The target is UPF0102 protein C0622_09675 from Desulfuromonadaceae.

Target sequence: MEPAITVKRSPVSVRPPCIVKPLLVCGNIWSVAVTDERLALGAWGEEQAVHYLEKLGMKILERNYRTPVGEIDIVARQRKLLVFVEVKTRRSNAFGTPQEAVGPRKQQQIIRTAQWYLQNLGETRLQPRFDVVAVLGRGNGAAEITHLVDAFSL

Starting minibinder sequence: QPEIEYSPAEIRRVWERYFERMRRGYRRLRREGRLEEARRFYRAHRRVFDENGPPELLEEFRRRFDALQ

Here is the predicted structure of the unmutated complex.
């Protein structure tokens, strides 16, 4: 007689604890760990991007600018340019992942958020520009930065 | 395109800024009583440093991470 394979069932109204190994069951533990690692890597990537932009002579105006319609990672100024920056952080061994420009949905979210920022400034002669800064971790404290200037526009 | 080389002092400055923002976030979570989240936050950032930190700073920053607990 073959023993039955037992799968733990969720209790009624709350997410149950998972008894089996995290890789195989209960996405909450697995999802939270992956999400936390991505957020932490992103925070590190943002510090790299801020330093890079400052080294170019930009003044950082906002970080993690949040509105009801979206979020912008960095708002910076360079002379008459108001630069809205999306930071993308990746590990060097991320196989096959294209280093793509920001997808259309994210572009629209960033644009709407930038319009929110511009409305709060009132009338200005600053010209908006949307950049992407890609940060690639190298494992030795260094990072490789790819700066896509004017990556998309209104 | 400019050829930018970061000095050891600049590399340290970036890691100091990262550490201070992480420390502030960790302290806030603990102040708010969100202890499980604080533990996960700490471990995630500790891993970022362990995997990406400059070798010459590893022992110093590991001690500073340990001191947060």
């Amino acid at each position: 007689m073959e023993p039955a394979i037992t799968v733990k069932r969720s209790p009624v109204s709350v997410r149950p604890p998972c008894i089996v190994k995290p890789l195989l069951v209960c996405g909450n533990i697995w999802s939270v760990a992956v999400t936390d690692e991505r957020l932490a890597l992103g925070a590190w990537g943002e510090e790299q991007a801020v330093h890079y932009l400052e080294k170019l002579g930009m003044k950082i105006l906002e970080r993690n600018y949040r509105t009801p319609v979206g979020e912008i990672d960095i708002v910076a100024r360079q002379r008459k340019l108001l630069v809205f920056v999306e930071v993308k952080t990746r590990r060097s061994n991320a196989f096959g992942t294209p280093q793509e420009a920001v997808g259309p949905r994210k572009q629209q979210q960033i644009i709407r958020t930038a319009q929110w920022y511009l409305q709060n400034l009132g009338e200005t002669r600053l010209q908006p520009r949307f950049d992407v800064v890609a940060v690639l971790g190298r494992g030795n404290g260094a990072a490789e930065i790819t700066h896509l200037v004017d990556a998309f526009s209104l | 395109q400019p050829e930018i080389e970061y000095s050891p002092a600049e590399i340290r400055r970036v890691w100091e800024r990262y550490f201070e923002r992480m420390r502030r976030g960790y302290r806030r979570l603990r102040r708010e009583g969100r202890l499980e989240e604080a533990r996960r936050f700490y471990r995630a950032h500790r891993r970022v440093f362990d995997e990406n930190g400059p070798p010459e700073l590893l022992e110093e920053f590991r001690r500073r991470f340990d001191a947060l607990q």

All structures and effects on binding described here are computed by a model, not measured.

The first trial is Y18F. On the binder's first helix, Y18 lies against target A43, W44 and E47. Is the variant predicted to bind worse than its parent sequence, the starting design? Yes, worse. Phenylalanine keeps only the W44 contact, and several neighboring contacts rearrange. In this setting, removing the hydroxyl seems to leave the ring less well seated.

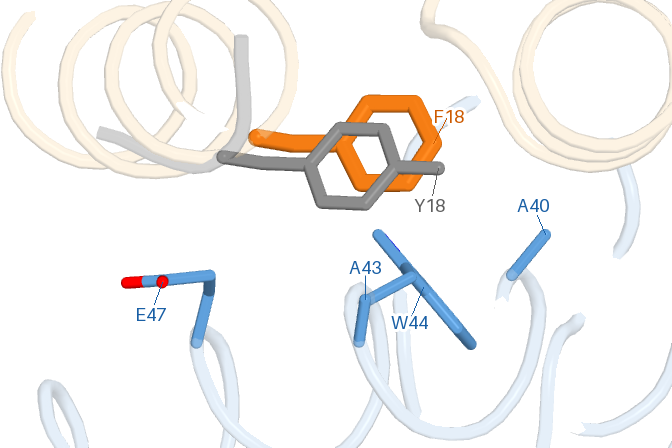
Y18F is shown with the old side chain in gray, the new one in orange, and target A40, A43, W44 and E47 in blue. Dashes in these pictures mark polar contacts in a single prediction; the description keeps to bonds found in a majority of the models.

On the binder's second helix, A44 rests against target D36. Is predicted binding impaired by A44F? Yes, severely, and the model can no longer place the binder with confidence. A spot that suits a methyl group probably has too little room for an aromatic ring.

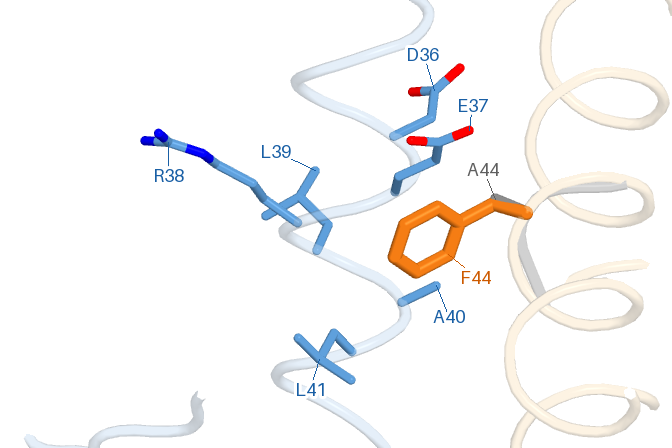
A44F is overlaid on the parent's pose, near target D36, E37, A40 and L41.

Binder V14 nestles among target E47, Q48 and H51, while binder P54, in a loop, touches target G141. Assume V14Y+P54V is introduced. Is binding predicted to drop? Yes, steeply, and no reliable arrangement of the complex emerges. Tyrosine may crowd the valine's site, or the loop may need the rigidity of proline; this trial cannot separate the two.

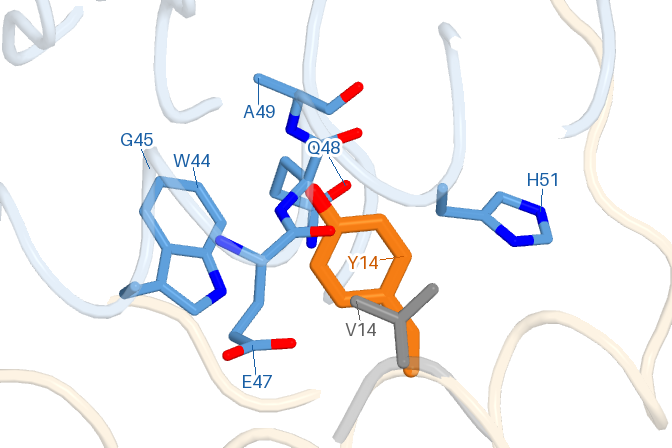
V14Y is overlaid on the parent's pose, beside target W44, E47, Q48 and H51.

R17, on the binder's first helix, forms a salt bridge with target E54, and the binder's loop residue G53 grazes target G139, N140 and G141. Is R17Y+G53Y a better binder, a worse one, or equivalent? A far worse one, by prediction, with no dependable placement on the target. Tyrosine cannot replace arginine's charge, and a ring in place of glycine may strain the loop, so either could be responsible.

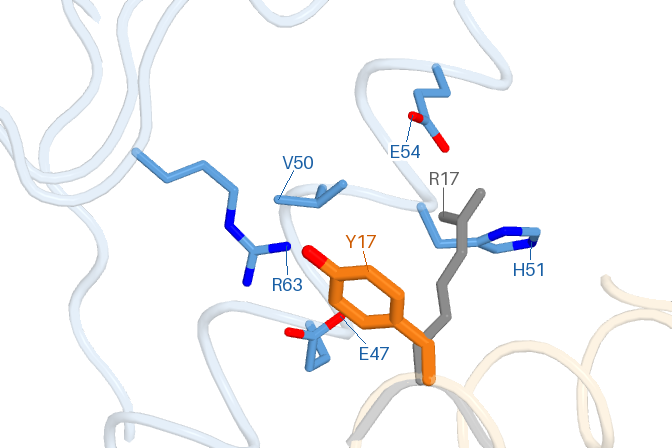
R17Y is superimposed on the parent's pose, with target E47, V50, H51 and E54.

Binder I11, on the first helix, only brushes target G141. Can you tell whether I11E is likely to hurt the interaction? It is predicted to hurt badly, leaving the binder's position uncertain. So slight a contact does not explain the loss, though placing a charge at a hydrophobic position may be costly.

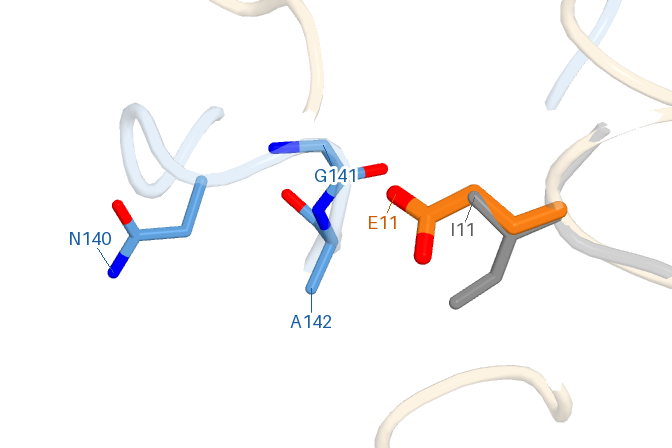
I11E is overlaid on the parent's pose, next to target N140, G141 and A142.

R17H changes only the arginine that pairs with target E54. Would this variant be preferred over the parent sequence for engaging the target? No, the parent is predicted to bind better. Histidine makes just a glancing contact with target E47, the binder shifts, and its Y6 loses touch with target K55. A shorter, mostly neutral side chain apparently cannot stand in for the salt bridge.

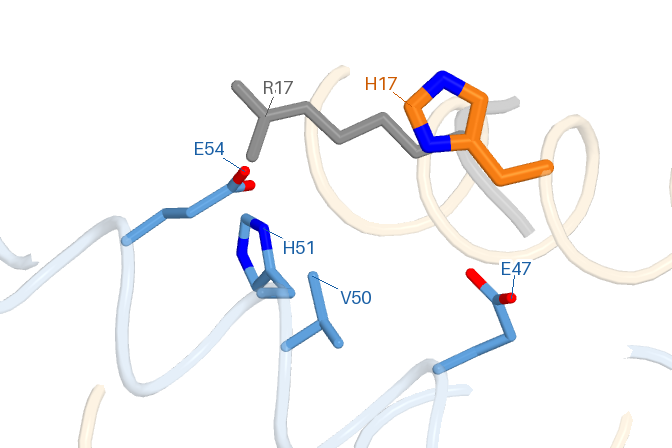
R17H is shown with target E47, V50, H51 and E54.

One helical turn along, binder R21 forms salt bridges with target E46 and E47, while also lying against the target's positively charged R63. Is the R21D variant worse at binding than the parent sequence? Yes, far worse in the prediction, which yields no trustworthy complex. Any attraction to R63 is probably outweighed by trading two salt bridges for repulsion from two glutamates.

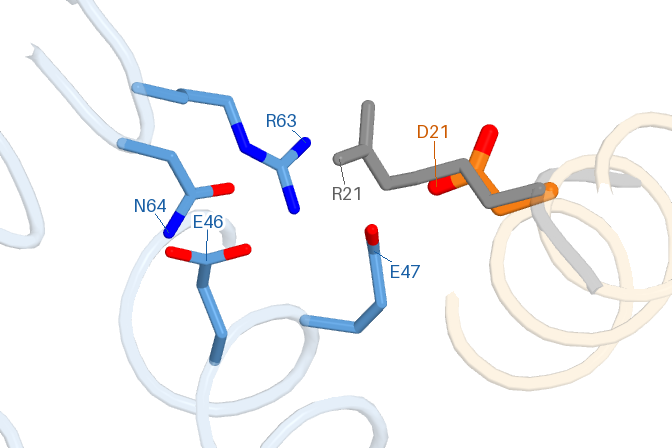
R21D is superimposed on the parent's pose, near target E46, E47, R63 and N64.

V48, on the binder's second helix, sits against target A40 and W44, and binder G53 skims the target loop from G139 to G141. Is modelled binding impaired by V48Y+G53D? Yes, greatly, and the binder finds no convincing position. Tyrosine may be too bulky beside W44, or aspartate may suit the loop poorly. The parent sequence is still the starting design.

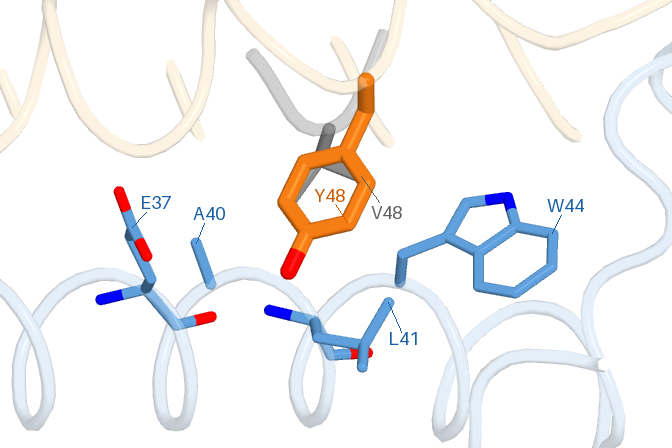
V48Y is overlaid on the parent's pose, with target E37, A40, L41 and W44.

At the end of the second helix, binder N52 touches target W44 and makes a backbone hydrogen bond with target G141, next to the binder's lightly engaged G53. Suppose N52F+G53A is introduced. Is binding predicted to drop? No, it is predicted to rise, and this variant becomes the parent sequence.

F52 gives up the hydrogen bond but reaches target L41, W44, R91, G137 and R138, while A53 only grazes G141. The ring plausibly covers a partly hydrophobic patch that asparagine leaves open. Since the substitutions arrive together, however, neither can take the credit alone.

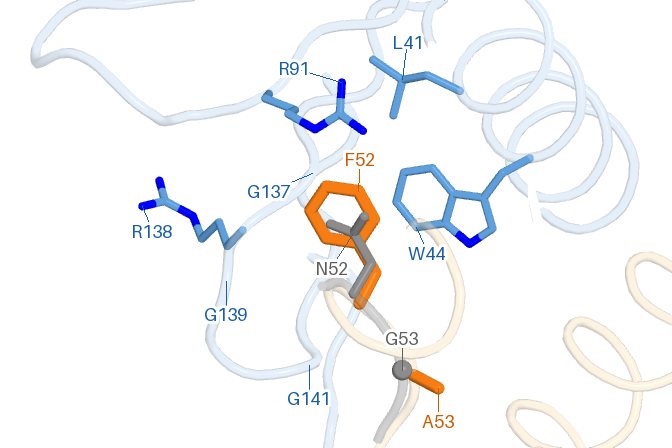
N52F+G53A is shown among target L41, W44, R91, G137, R138 and G141.

At the binder's N terminus, Q1 makes a hydrogen bond to the backbone of target H147. Does Q1H give a better binder, a worse one, or an equivalent one? About equivalent, the model predicts, so the parent stays. Histidine holds no lasting contact, and binder F52 loses target R138. A hydrogen bond from a presumably mobile chain end seems to be worth little.

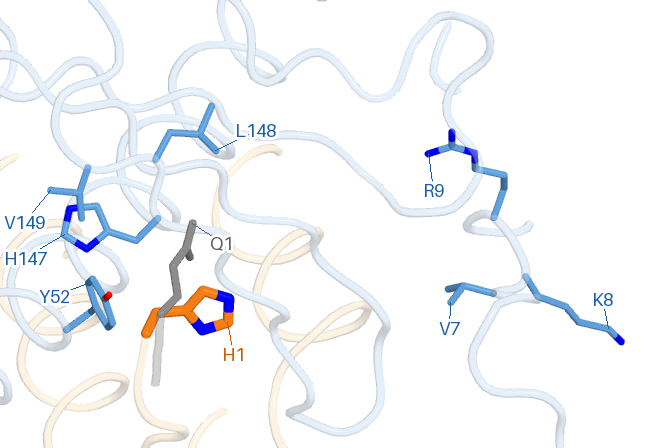
Q1H is shown near target V7, K8, R9 and H147.

Binder E51 forms a salt bridge with target R91, and binder F52 lies against target L41, W44, R91, G137 and R138. Would you expect E51M+F52W to hurt the interaction? It does in the prediction, and the pair is set aside. Methionine barely reaches target G139. Tryptophan keeps the ring's contacts except R138, and it and binder W15 both gain hydrogen bonds to the backbone of target G141. The lost salt bridge may outweigh those gains, or the larger ring may fit less comfortably.

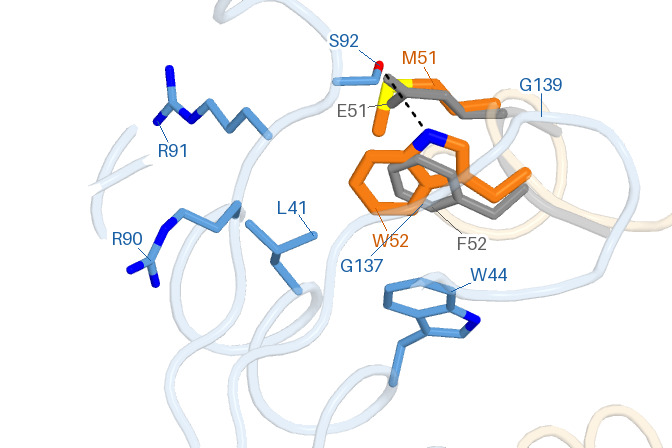
E51M+F52W is shown with target L41, W44, R91, G137 and G139.

Y18F now comes up in a parent sequence carrying N52F+G53A, where Y18 still touches target A43, W44 and E47. Would the variant be preferred for engaging the target? Yes, it is predicted to bind better, and it becomes the parent sequence.

This time F18 holds both A43 and W44. Binder R17 gains contact with target E47, as it does in the first trial, and binder A53 gains a backbone hydrogen bond with target G141, while contacts with target L56 and R138 lapse. The changes at binder positions 52 and 53 may seat the helices in a way that suits the plain ring. The same substitution can thus have opposite effects in different backgrounds.

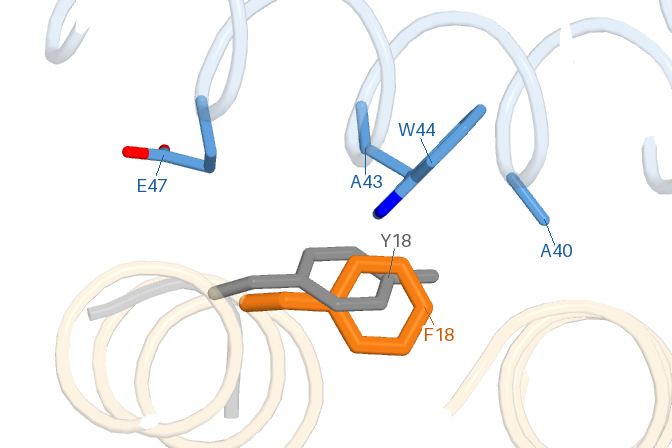
Y18F is shown beside target A40, A43, W44 and E47.

Binder W15 leans on target W44, and binder H45 on target A40. Is the W15Y+H45Y variant worse at binding than the parent sequence? No, they are predicted to be comparable, and the parent is kept. Y15 hydrogen-bonds to W44 and touches target G141, and Y45 spans target A40 and A43, but binder A53 loses its backbone hydrogen bond. The gains and losses may simply cancel.

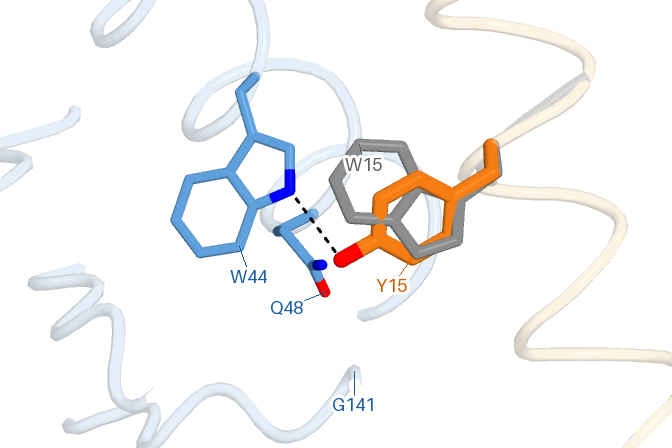
W15Y is shown with target W44, Q48 and G141.

In the binder's opening loop, I4 lies against target V7, Y52 and K55, whereas binder R23, on the first helix, has no regular partner on the target. Is binding impaired by I4N+R23K? No, it is predicted to be preserved, though the pair is not adopted. Neither new residue holds a steady contact, and the A53 hydrogen bond goes. Binder Y6, however, gains hydrogen bonds to the backbone of target Q48 and Y52, which may compensate.

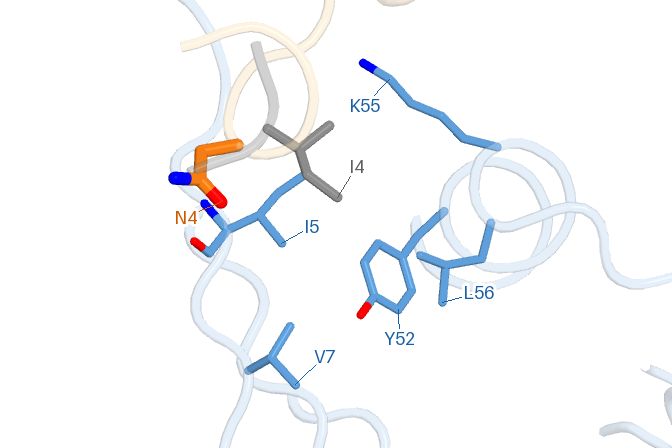
I4N is shown near target I5, V7, Y52, K55 and L56.

Binder Y6 touches target I5, H51 and K55, and binder E10 rests on H51 while forming a salt bridge with K55. Assume Y6I+E10Q is introduced. Is binding predicted to drop? Yes, sharply. Isoleucine scarcely reaches H51, and glutamine stays against H51 and K55 without the charge pairing. Losing the ring's broad surface, the salt bridge, or both probably loosens this end of the interface.

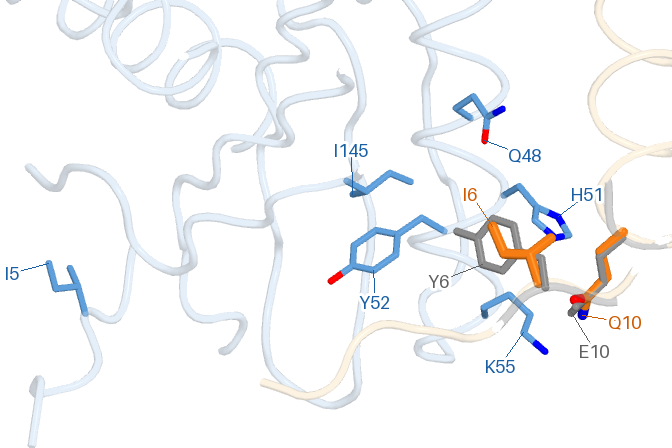
Y6I+E10Q is shown with target I5, Q48, H51, Y52 and K55.

On the binder's second helix, H45 touches target A40, while F49 makes no consistent contact with the target. Is H45Y+F49L better, worse, or equivalent? Roughly equivalent in predicted binding, so the parent stands. Y45 again adds target A43, but binder F18 loses that same residue and binder A53 loses its hydrogen bond. Contact appears to be redistributed with no net gain.

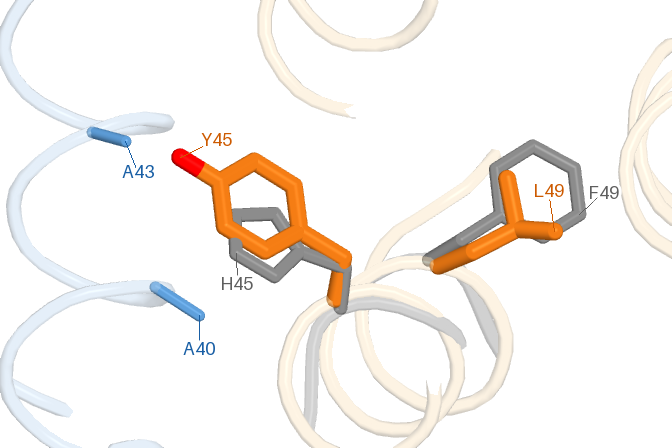
H45Y+F49L is shown with target A40 and A43.

The best design overall carries Y18F+N52F+G53A. It is predicted to bind far better than the starting design, with a confidently modelled interface.

Final sequence: QPEIEYSPAEIRRVWERFFERMRRGYRRLRREGRLEEARRFYRAHRRVFDEFAPPELLEEFRRRFDALQ

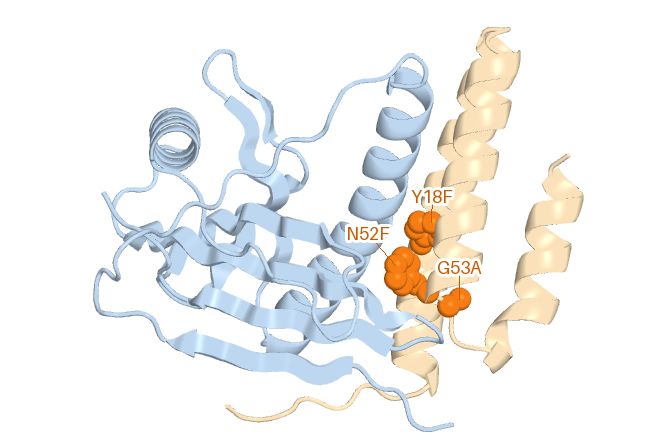
The whole final complex is shown with the target in pale blue, the binder in pale orange, and the side chains changed by Y18F+N52F+G53A as orange spheres.

So what does this target want from a binder? The predictions favor a hydrophobic cluster around target W44, supplied by binder W15, F18, V48 and F52, with F52 extending toward target L41 and G137. Phenylalanine at 52 is favored together with alanine at 53, and phenylalanine at 18 helps only once that pair is present. Around this cluster, they favor complementary charges: binder R17 and R21 facing target E54, E46 and E47, and probably binder E10 and E51 facing target K55 and R91, with the binder's aromatic Y6 beside target H51. Binder R40 and R47 also pair with target D36 and E37, although no trial tests them.

The predictions argue against bulk at binder position 44, acids at 11 and 21, and giving up arginine at 17. Large rings at 14 and 48, and tyrosine or aspartate at 53, are also suspect, though that evidence comes from paired substitutions. Binder positions 1, 4, 15, 23, 45 and 49 tolerate the changes tried without benefiting. Overall, the predictions favor compact side chains where the helices meet closely, aromatic rings around target W44, and intact salt bridges along the edges.